Side-chain preferences of a minibinder against a bacterial DUSAM domain-containing protein

The surface that the binder covers on its target, a bacterial DUSAM domain-containing protein, is formed by several helices and the loop at the amino terminus. Leucines, a methionine and a tyrosine give it a largely nonpolar middle, bordered by arginines and acidic side chains. The binder is a helical minibinder of 89 residues that meets this surface mainly through its fourth and fifth helices. All structures and outcomes described here are a model's predictions, and none is a laboratory measurement.

The target has the sequence: MAESIDWDPVRELARRVEAGEALSLTAEVRALLLRSAREVGIPEEDAHAAVAGVATATALLHETRRRIRDGSQRLMRALTGARRLRDAGDAAGARALLEDVLAVEQVPLYREQAELALEDME

The starting binder has the sequence: SAVERVVNTLLALERTSDKQVKEKLLEILVSDLRKMPPESIAEALKRAAQKVKSKKAKKVLDASVKLLAESDNALDAVIDILEQWFRRN

Modelled complex:
């Protein structure tokens, strides 16, 4: 029963809301928001409070999407830059880029990838 | 198909401990990934994530899919992630 993280539903929901659709705060949408908020490191008490109303649930949706989008871009830039620095012989610089990710990243999946990349440099 | 070949290569990488065999499998994997459209790459990684035994390997494949979904030029980063993980594991 191991399940992969699936952010496609929250991406689709955000796209519809950004296109102008009002958020319908059904039990299914609340469950999606709570699960995805947890997966991106938002504290459970904040997420539970947010899904009590449409406006705050919409803000939670946008913050969840922001963390996914910004985190993926941050990780991709760090991995690309670290590879270039390693290829140029600058292992310390490569390590620093990945450590910079860990200094700000709140999404557990992305933090773990930066940690794995750092372990590979040892 | 290329999707099936990538899935099978990833599963073989998980099961193989011989370093020379791993490097050959990684060369095959990278060659295939560079010839595939992004949506086919994502499909292969999603399928492999459902089949690998290691929870950490599943997370590595999931992260790779997330990078592909959010950026058009993620392939080099994805290759880096996969090589780093499978060389050590």
């Amino acid at each position: 029963m191991a399940e992969s993280i699936d952010w496609d539903p929250v991406r689709e929901l955000a796209r519809r809301v950004e296109a102008g659709e009002a958020l319908s705060l059904t039990a299914e949408v609340r469950a999606l928001l709570l699960r995805s908020a947890r997966e991106v490191g938002i504290p459970e008490e904040d997420a539970h409070a947010a899904v009590a109303g449409v406006a705050t649930a919409t803000a939670l949706l946008h913050e969840t999407r922001r963390r996914i989008r910004d985190g993926s871009q941050r990780l991709m830039r760090a991995l690309t830059g670290a590879r270039r620095l390693r290829d140029a012989g600058d292992a310390a610089g490569a390590r620093a880029l990945l450590e910079d990710v860990l200094a700000v990243e709140q999404v557990p999946l992305y933090r773990e990838q930066a940690e794995l990349a750092l372990e590979d440099m040892e | 198909s290329a999707v099936e070949r990538v899935v099978n290569t990833l599963l073989a990488l998980e099961r193989t401990s011989d370093k020379q065999v791993k490097e050959k499998l990684l060369e095959i994997l990278v060659s295939d990934l560079r010839k595939m459209p992004p949506e086919s790459i994502a499909e292969a990684l999603k399928r492999a994530a459902q089949k690998v035994k290691s929870k950490k390997a599943k997370k590595v494949l999931d992260a790779s899919v997330k990078l592909l979904a959010e950026s058009d030029n993620a392939l080099d980063a994805v290759i880096d992630i996969l090589e780093q993980w499978f060389r050590r594991n």

Each design is made from the running best, initially the starting binder, and is compared with it. Its mutations, always in the binder, are carried forward only if it ranks higher.

The first design changes Lys58 to Arg, Lys59 to Arg and Arg88 to His, and predicted binding is improved. On the fourth helix, Arg59 lies against target Leu109 and forms a salt bridge with target Glu112, just as the lysine does, while position 58 gives up a faint contact with the target's amino terminus. On the fifth helix, His88 has only a hydrogen bond to target Asp120, replacing the arginine's salt bridge to that residue and its hydrogen bonds to the target backbone. These contacts do not explain the gain, and no single mutation can be credited. All three pass into the running best.

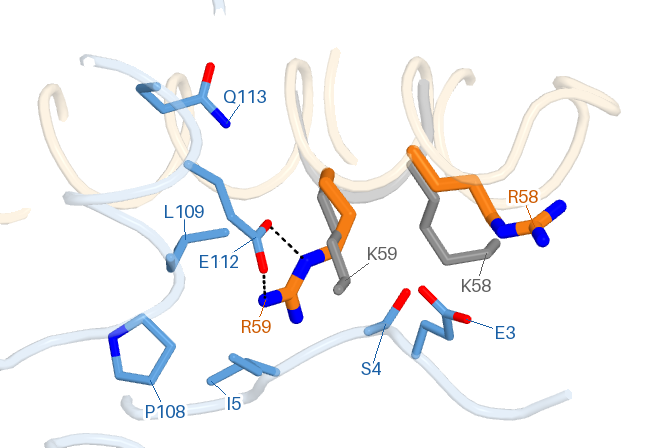
Lys58 to Arg and Lys59 to Arg near target Glu3, Leu109 and Glu112, with old side chains in gray, new ones in orange and target residues in blue. Throughout, dashed lines are the polar contacts of just the one model drawn; the description keeps to bonds found in a majority of the models.

With Ala69 to Met and Glu70 to Asp, both on the fourth helix, the second design is predicted to bind far worse. Glu70 forms salt bridges with target Arg11 and Arg65 and rests against target Ile68 and Ser72. Aspartate has the same charge but is one carbon shorter, and it reaches only Arg11 and Ser72. Met69, like the alanine, merely grazes target Arg11. Lost reach at position 70 is the likelier cause, although the two mutations are not tested apart.

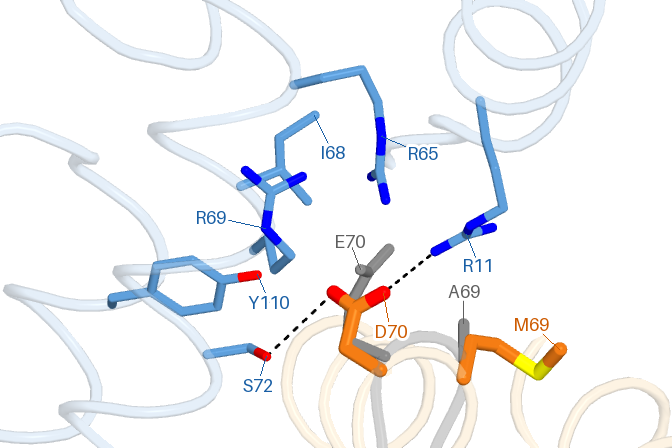
Ala69 to Met and Glu70 to Asp, with target Arg11, Arg65, Ile68 and Ser72.

The third design combines Lys66 to Arg, Ala77 to Leu and Gln84 to Glu, and is a far poorer predicted binder. In the running best, Lys66 meets target Ile5, Trp7 and Tyr110, Ala77 sits against target Met76 and Leu79, and Gln84 adjoins target Asp120. The model cannot place the mutant reliably, so its contacts are unknown. Crowding at position 66 or 77 and repulsion between Glu84 and target Asp120 are all plausible, but cannot be distinguished.

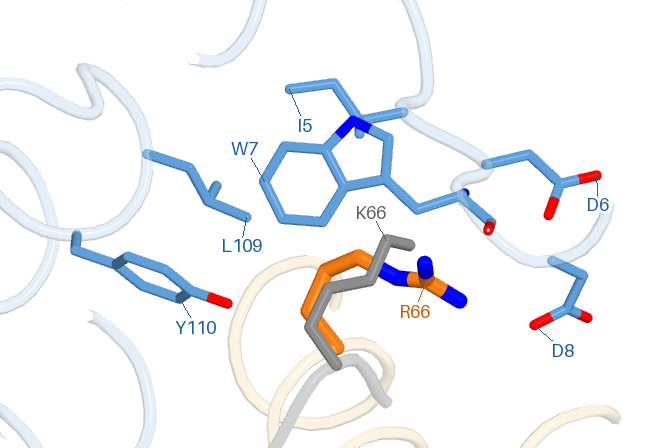
Lys66 to Arg, with target Ile5, Trp7 and Tyr110.

Ala63 to Trp, the sole mutation of the fourth design, is predicted to be very harmful. The alanine points from the fourth helix toward target Leu109 and Gln113, and with tryptophan in its place no dependable arrangement of the complex emerges. The large, rigid indole probably does not fit where the two proteins approach so closely.

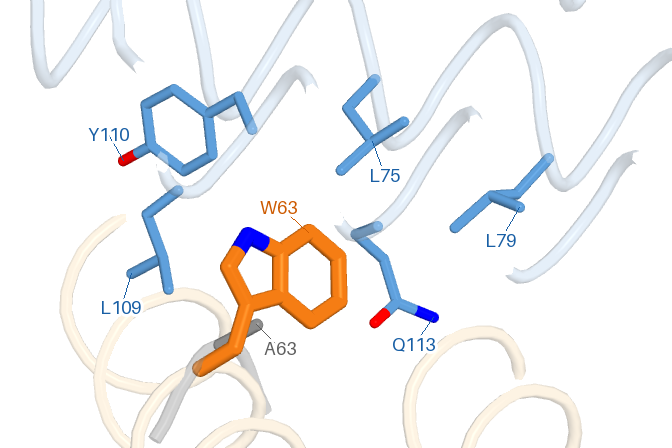
Ala63 to Trp, with target Leu75, Leu109, Tyr110 and Gln113.

The fifth design changes Ala63 to Leu, and predicted binding is reduced. Leucine keeps the alanine's partners and adds target Leu75 and Tyr110. Although some other contacts also appear, binder Lys46 loses its salt bridge to target Asp8, and binder Arg59 and Asp62 lose contact with target Leu109 and Ser4, respectively. A reasonable inference is that leucine suits the nonpolar surroundings but is bulky enough to disturb the fit of its neighbors.

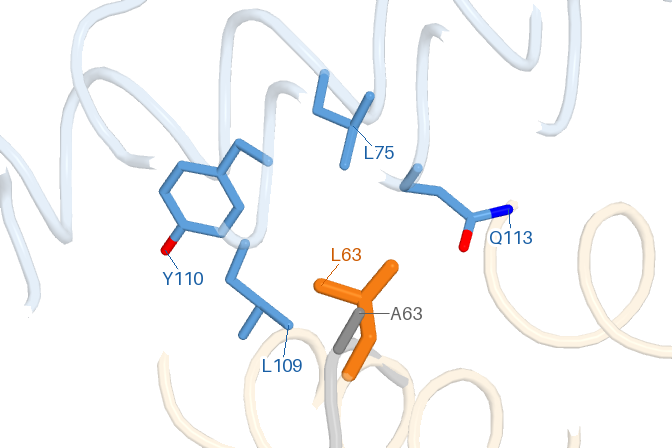
Ala63 to Leu, with target Leu75, Leu109, Tyr110 and Gln113.

In the sixth design, Lys66 to Asn is predicted to be helpful. The lysine, on the fourth helix, runs alongside target Ile5, Trp7 and Tyr110 and donates a hydrogen bond to the Ile5 backbone. Asparagine stays against Trp7 and forms hydrogen bonds with target Arg11 and Tyr110. Binder Gln50 also gains a hydrogen bond to target Ser4, and binder Ala69 settles against target Arg11. A shorter, neutral side chain may sit more easily beside that arginine than another positive charge does. Asn66 joins the running best.

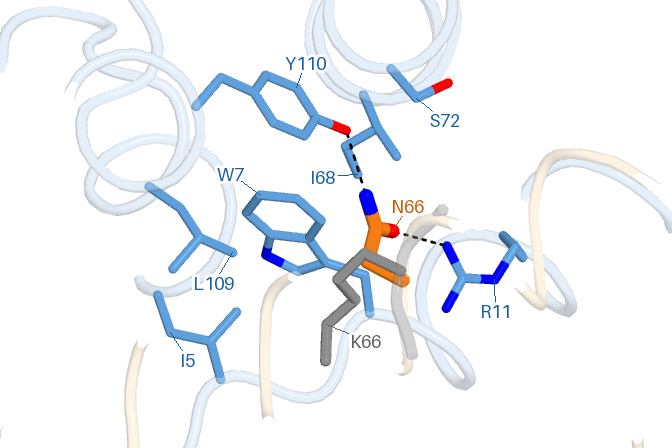
Lys66 to Asn, with target Ile5, Trp7, Arg11 and Tyr110.

The seventh design carries Thr16 to Val, Gln20 to Glu and Ser64 to His, and is less likely to bind, by the model. None of the original residues holds a lasting contact with the target, and among the replacements only His64, on the fourth helix, brushes target Gln113. Binder Lys56 gains a salt bridge to target Glu119, while binder Ser71 parts from target Met76 and binder Gln84 from target Ala117 and Asp120. This suggests a shift in how the binder sits, but does not identify the mutation responsible.

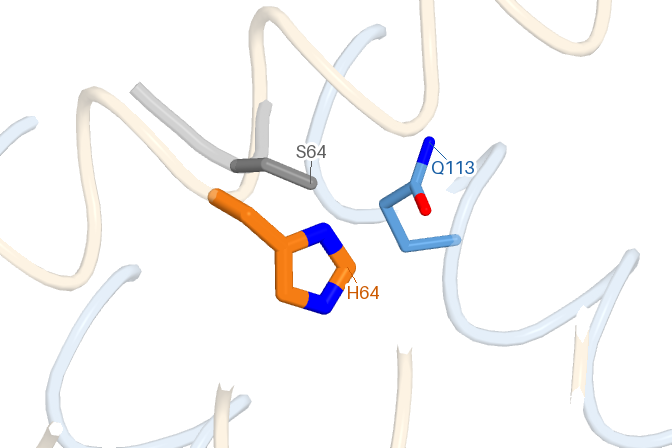
Ser64 to His, with target Gln113.

Arg59 to Pro, Ser71 to Asn and Ala74 to Glu make the eighth design a poorer predicted binder. Positions 71 and 74 touch target Met76 both before and after. Pro59 remains beside target Glu112 but loses the salt bridge and the contact with target Leu109, and binder Gln84 and Trp85 lose their hold on the target. Proline lacks the backbone hydrogen used in helical bonding, and glutamate is a poor match for a methionine, so more than one mutation may contribute.

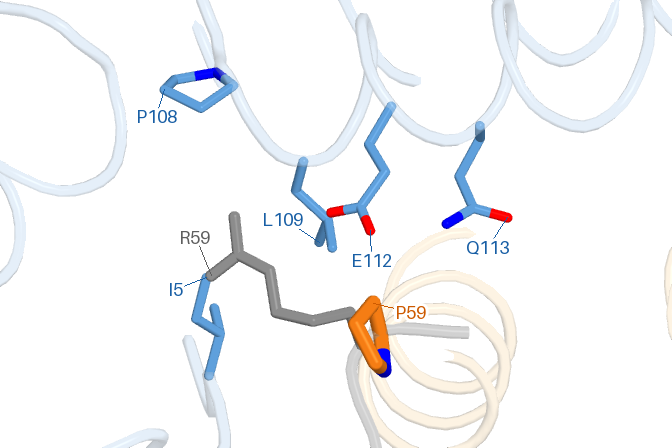
Arg59 to Pro, with target Ile5, Leu109 and Glu112.

The ninth design changes Pro37 to Glu, and predicted binding is essentially unchanged. This loop position makes no persistent contact with the target as either residue, which is consistent with its tolerance. The sixth design remains the running best.

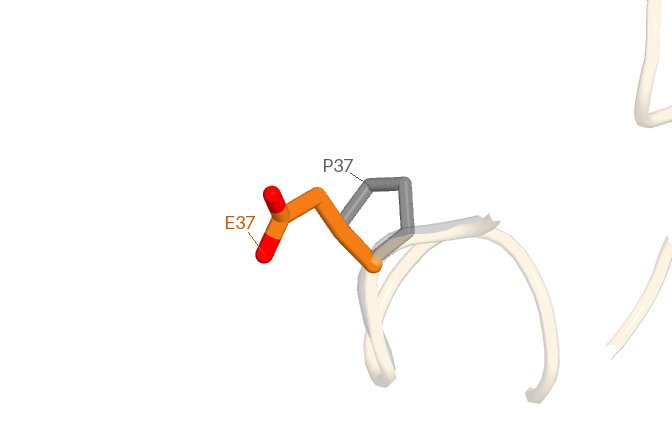
Pro37 to Glu, with no target residue near enough to be drawn.

Leu33 to Met and Asn73 to Lys, paired in the tenth design, are predicted to be harmless but bring no gain. Position 33, on the second helix, does not engage the target in either form, and loop position 73 loses only a glancing contact with target Met76. Contacts added elsewhere, such as binder Ile81 with target Gln113, make no evident difference.

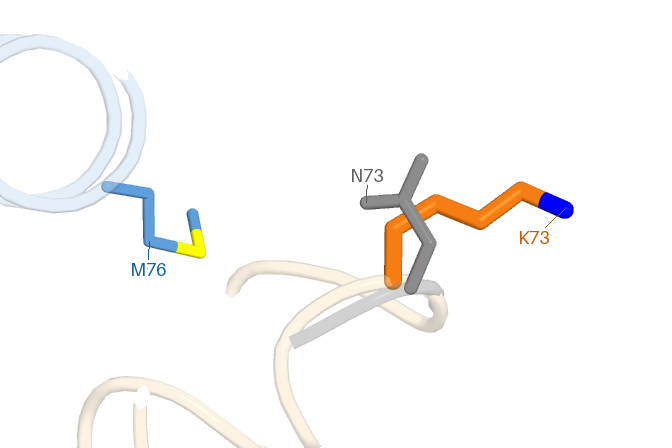
Asn73 to Lys, with target Met76.

The eleventh design introduces Arg58 to Lys, Gln84 to Arg and His88 to Arg, and is predicted to bind about as well as the running best. Lys58 rests against target Ser4. Arg84 keeps the glutamine's contacts with target Ala117 and Asp120, adding target Leu116 and a salt bridge to Asp120, while Arg88 loses the histidine's hydrogen bond to that same aspartate. Either the gain and loss offset each other, or neither matters much.

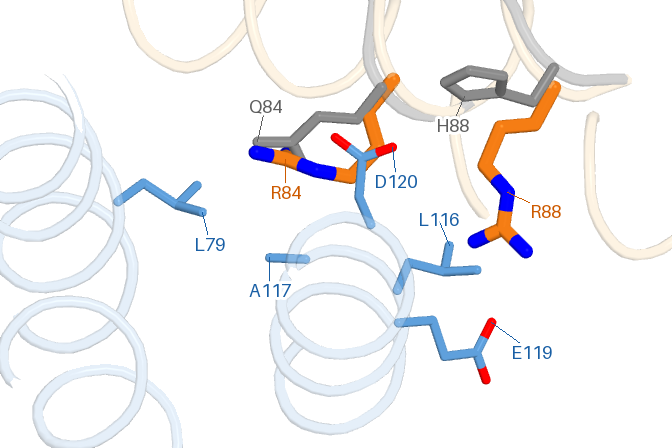
Gln84 to Arg and His88 to Arg, with target Leu116, Ala117, Glu119 and Asp120.

The twelfth design contains Gln84 to Arg alone, and predicted binding is again about the same. The salt bridge to target Asp120 and the contact with target Leu116 reappear, while binder Gln50 loses its hydrogen bond to target Ser4. A salt bridge at the edge of an interface often yields little because both charges are already well served by water, and that may apply here.

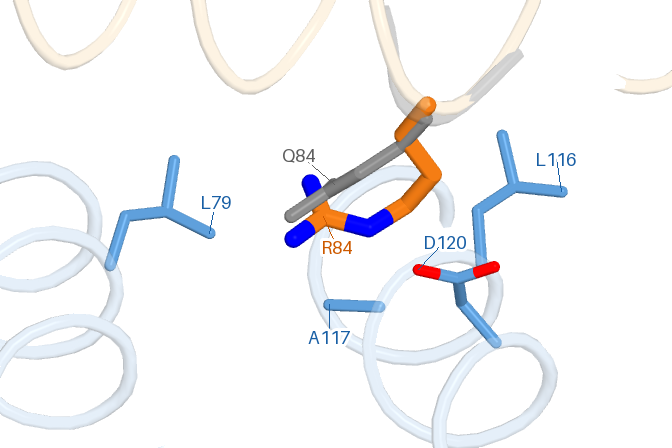
Gln84 to Arg, with target Leu116, Ala117 and Asp120.

With Ala63 to Val and Ala77 to Val, the thirteenth design is predicted to bind better. Val63 retains target Leu109 and Gln113 and also reaches target Tyr110. On the fifth helix, Val77 sits firmly against target Met76 and Leu79, which the alanine only skims. Elsewhere, binder Lys46 gains a salt bridge to target Asp6 and binder Arg59 engages target Glu3 and Ile5, although some contacts lapse, including the hydrogen bond from binder His88. Valine seems to fill nonpolar space without the crowding inferred for larger residues at position 63. The gain belongs to the pair, and both enter the running best.

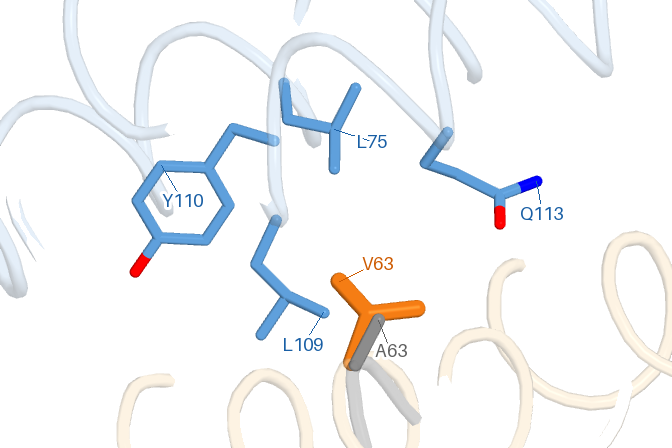
Ala63 to Val, with target Leu75, Leu109, Tyr110 and Gln113.

The fourteenth design changes Arg59 to Asn and Asp62 to Met, and is about equally likely to bind, by the model. Asn59 stays against target Leu109 and replaces the salt bridge to target Glu112 with a hydrogen bond. Met62 lies along target Ser4, Ile5 and Asp6 without the aspartate's hydrogen bond to the Ile5 backbone. These two charges on the fourth helix thus appear dispensable, at least when removed together.

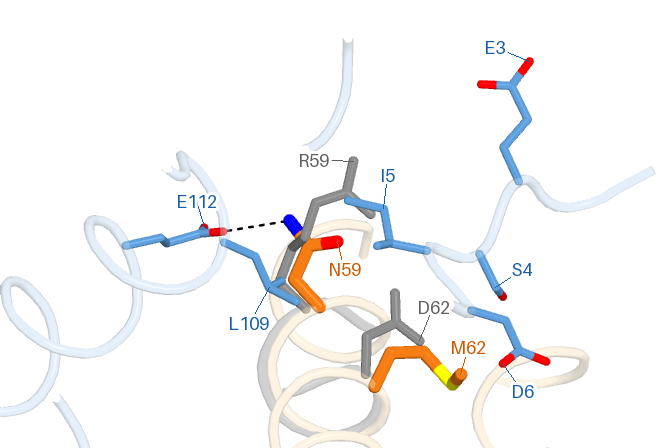
Arg59 to Asn and Asp62 to Met, with target Ser4, Ile5, Asp6, Leu109 and Glu112.

Asn66 to Ile, in the fifteenth design, is predicted to be harmless. Isoleucine cannot form the asparagine's hydrogen bonds to target Arg11 and Tyr110, and instead makes nonpolar contact with target Trp7 and Tyr110. Since the two residues fare alike, the earlier gain over lysine probably owes more to removing a long, positive side chain than to any particular hydrogen bond.

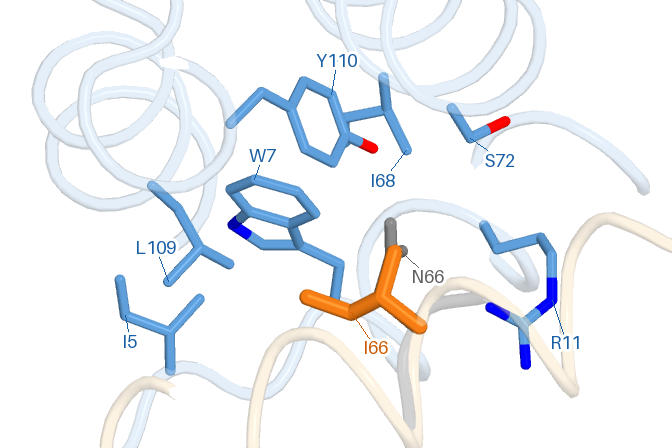
Asn66 to Ile, with target Trp7, Arg11 and Tyr110.

The sixteenth design changes Ala69 to Gly and leaves predicted binding roughly unchanged. Without its methyl group, this position on the fourth helix scarcely meets target Arg11. Binder Asn66 trades its hydrogen bond to target Tyr110 for others, including bonds to the backbone of target Ile5 and Trp7, while binder Leu67 and Ala74 lose some nonpolar contact. These changes may balance, and the glycine is not retained.

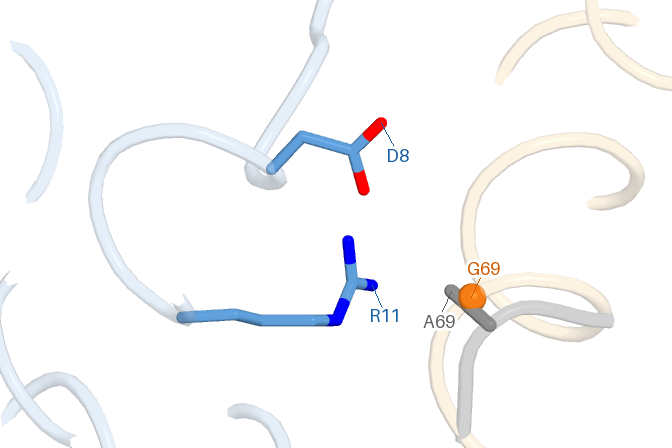
Ala69 to Gly, with target Asp8 and Arg11.

The best design overall is the thirteenth, which has a confidently modelled interface and is predicted to bind far better than the start. It carries Lys58 to Arg, Lys59 to Arg, Ala63 to Val, Lys66 to Asn, Ala77 to Val and Arg88 to His.

Its sequence is: SAVERVVNTLLALERTSDKQVKEKLLEILVSDLRKMPPESIAEALKRAAQKVKSKKARRVLDVSVNLLAESDNALDVVIDILEQWFRHN

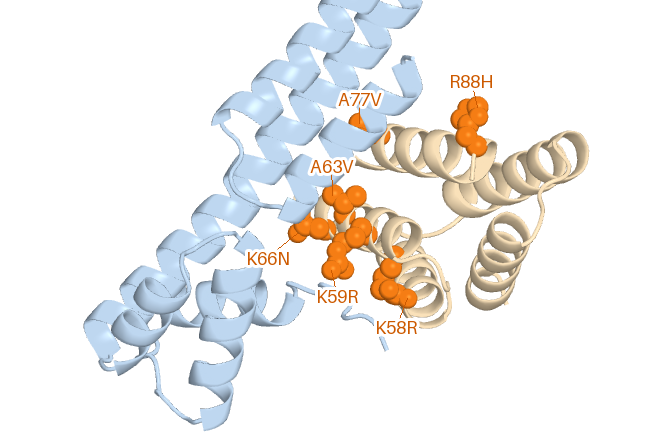
The whole final complex, with the target in pale blue, the binder in pale orange and side chains that differ from the start as orange spheres.

Against this target, the predictions favor a closely fitted nonpolar center. Valines at binder positions 63 and 77, favored as a pair, meet target Leu109 and Tyr110 and target Met76 and Leu79, respectively. Binder Leu67, Ile81 and Trp85 complete this surface, although they are never varied. Position 66 does best with a neutral side chain of modest length, polar or nonpolar, beside target Trp7 and Arg11. Position 70 appears to need the reach of glutamate to bridge target Arg11 and Arg65.

The predictions are more permissive at the rim, where positions 59 and 62 together accept neutral residues and an added salt bridge from position 84 brings no clear benefit. They disfavor leucine and especially tryptophan at position 63. With less certainty, because each is seen only alongside other mutations, they also argue against aspartate at 70, proline at 59, and the combination of Arg66, Leu77 and Glu84.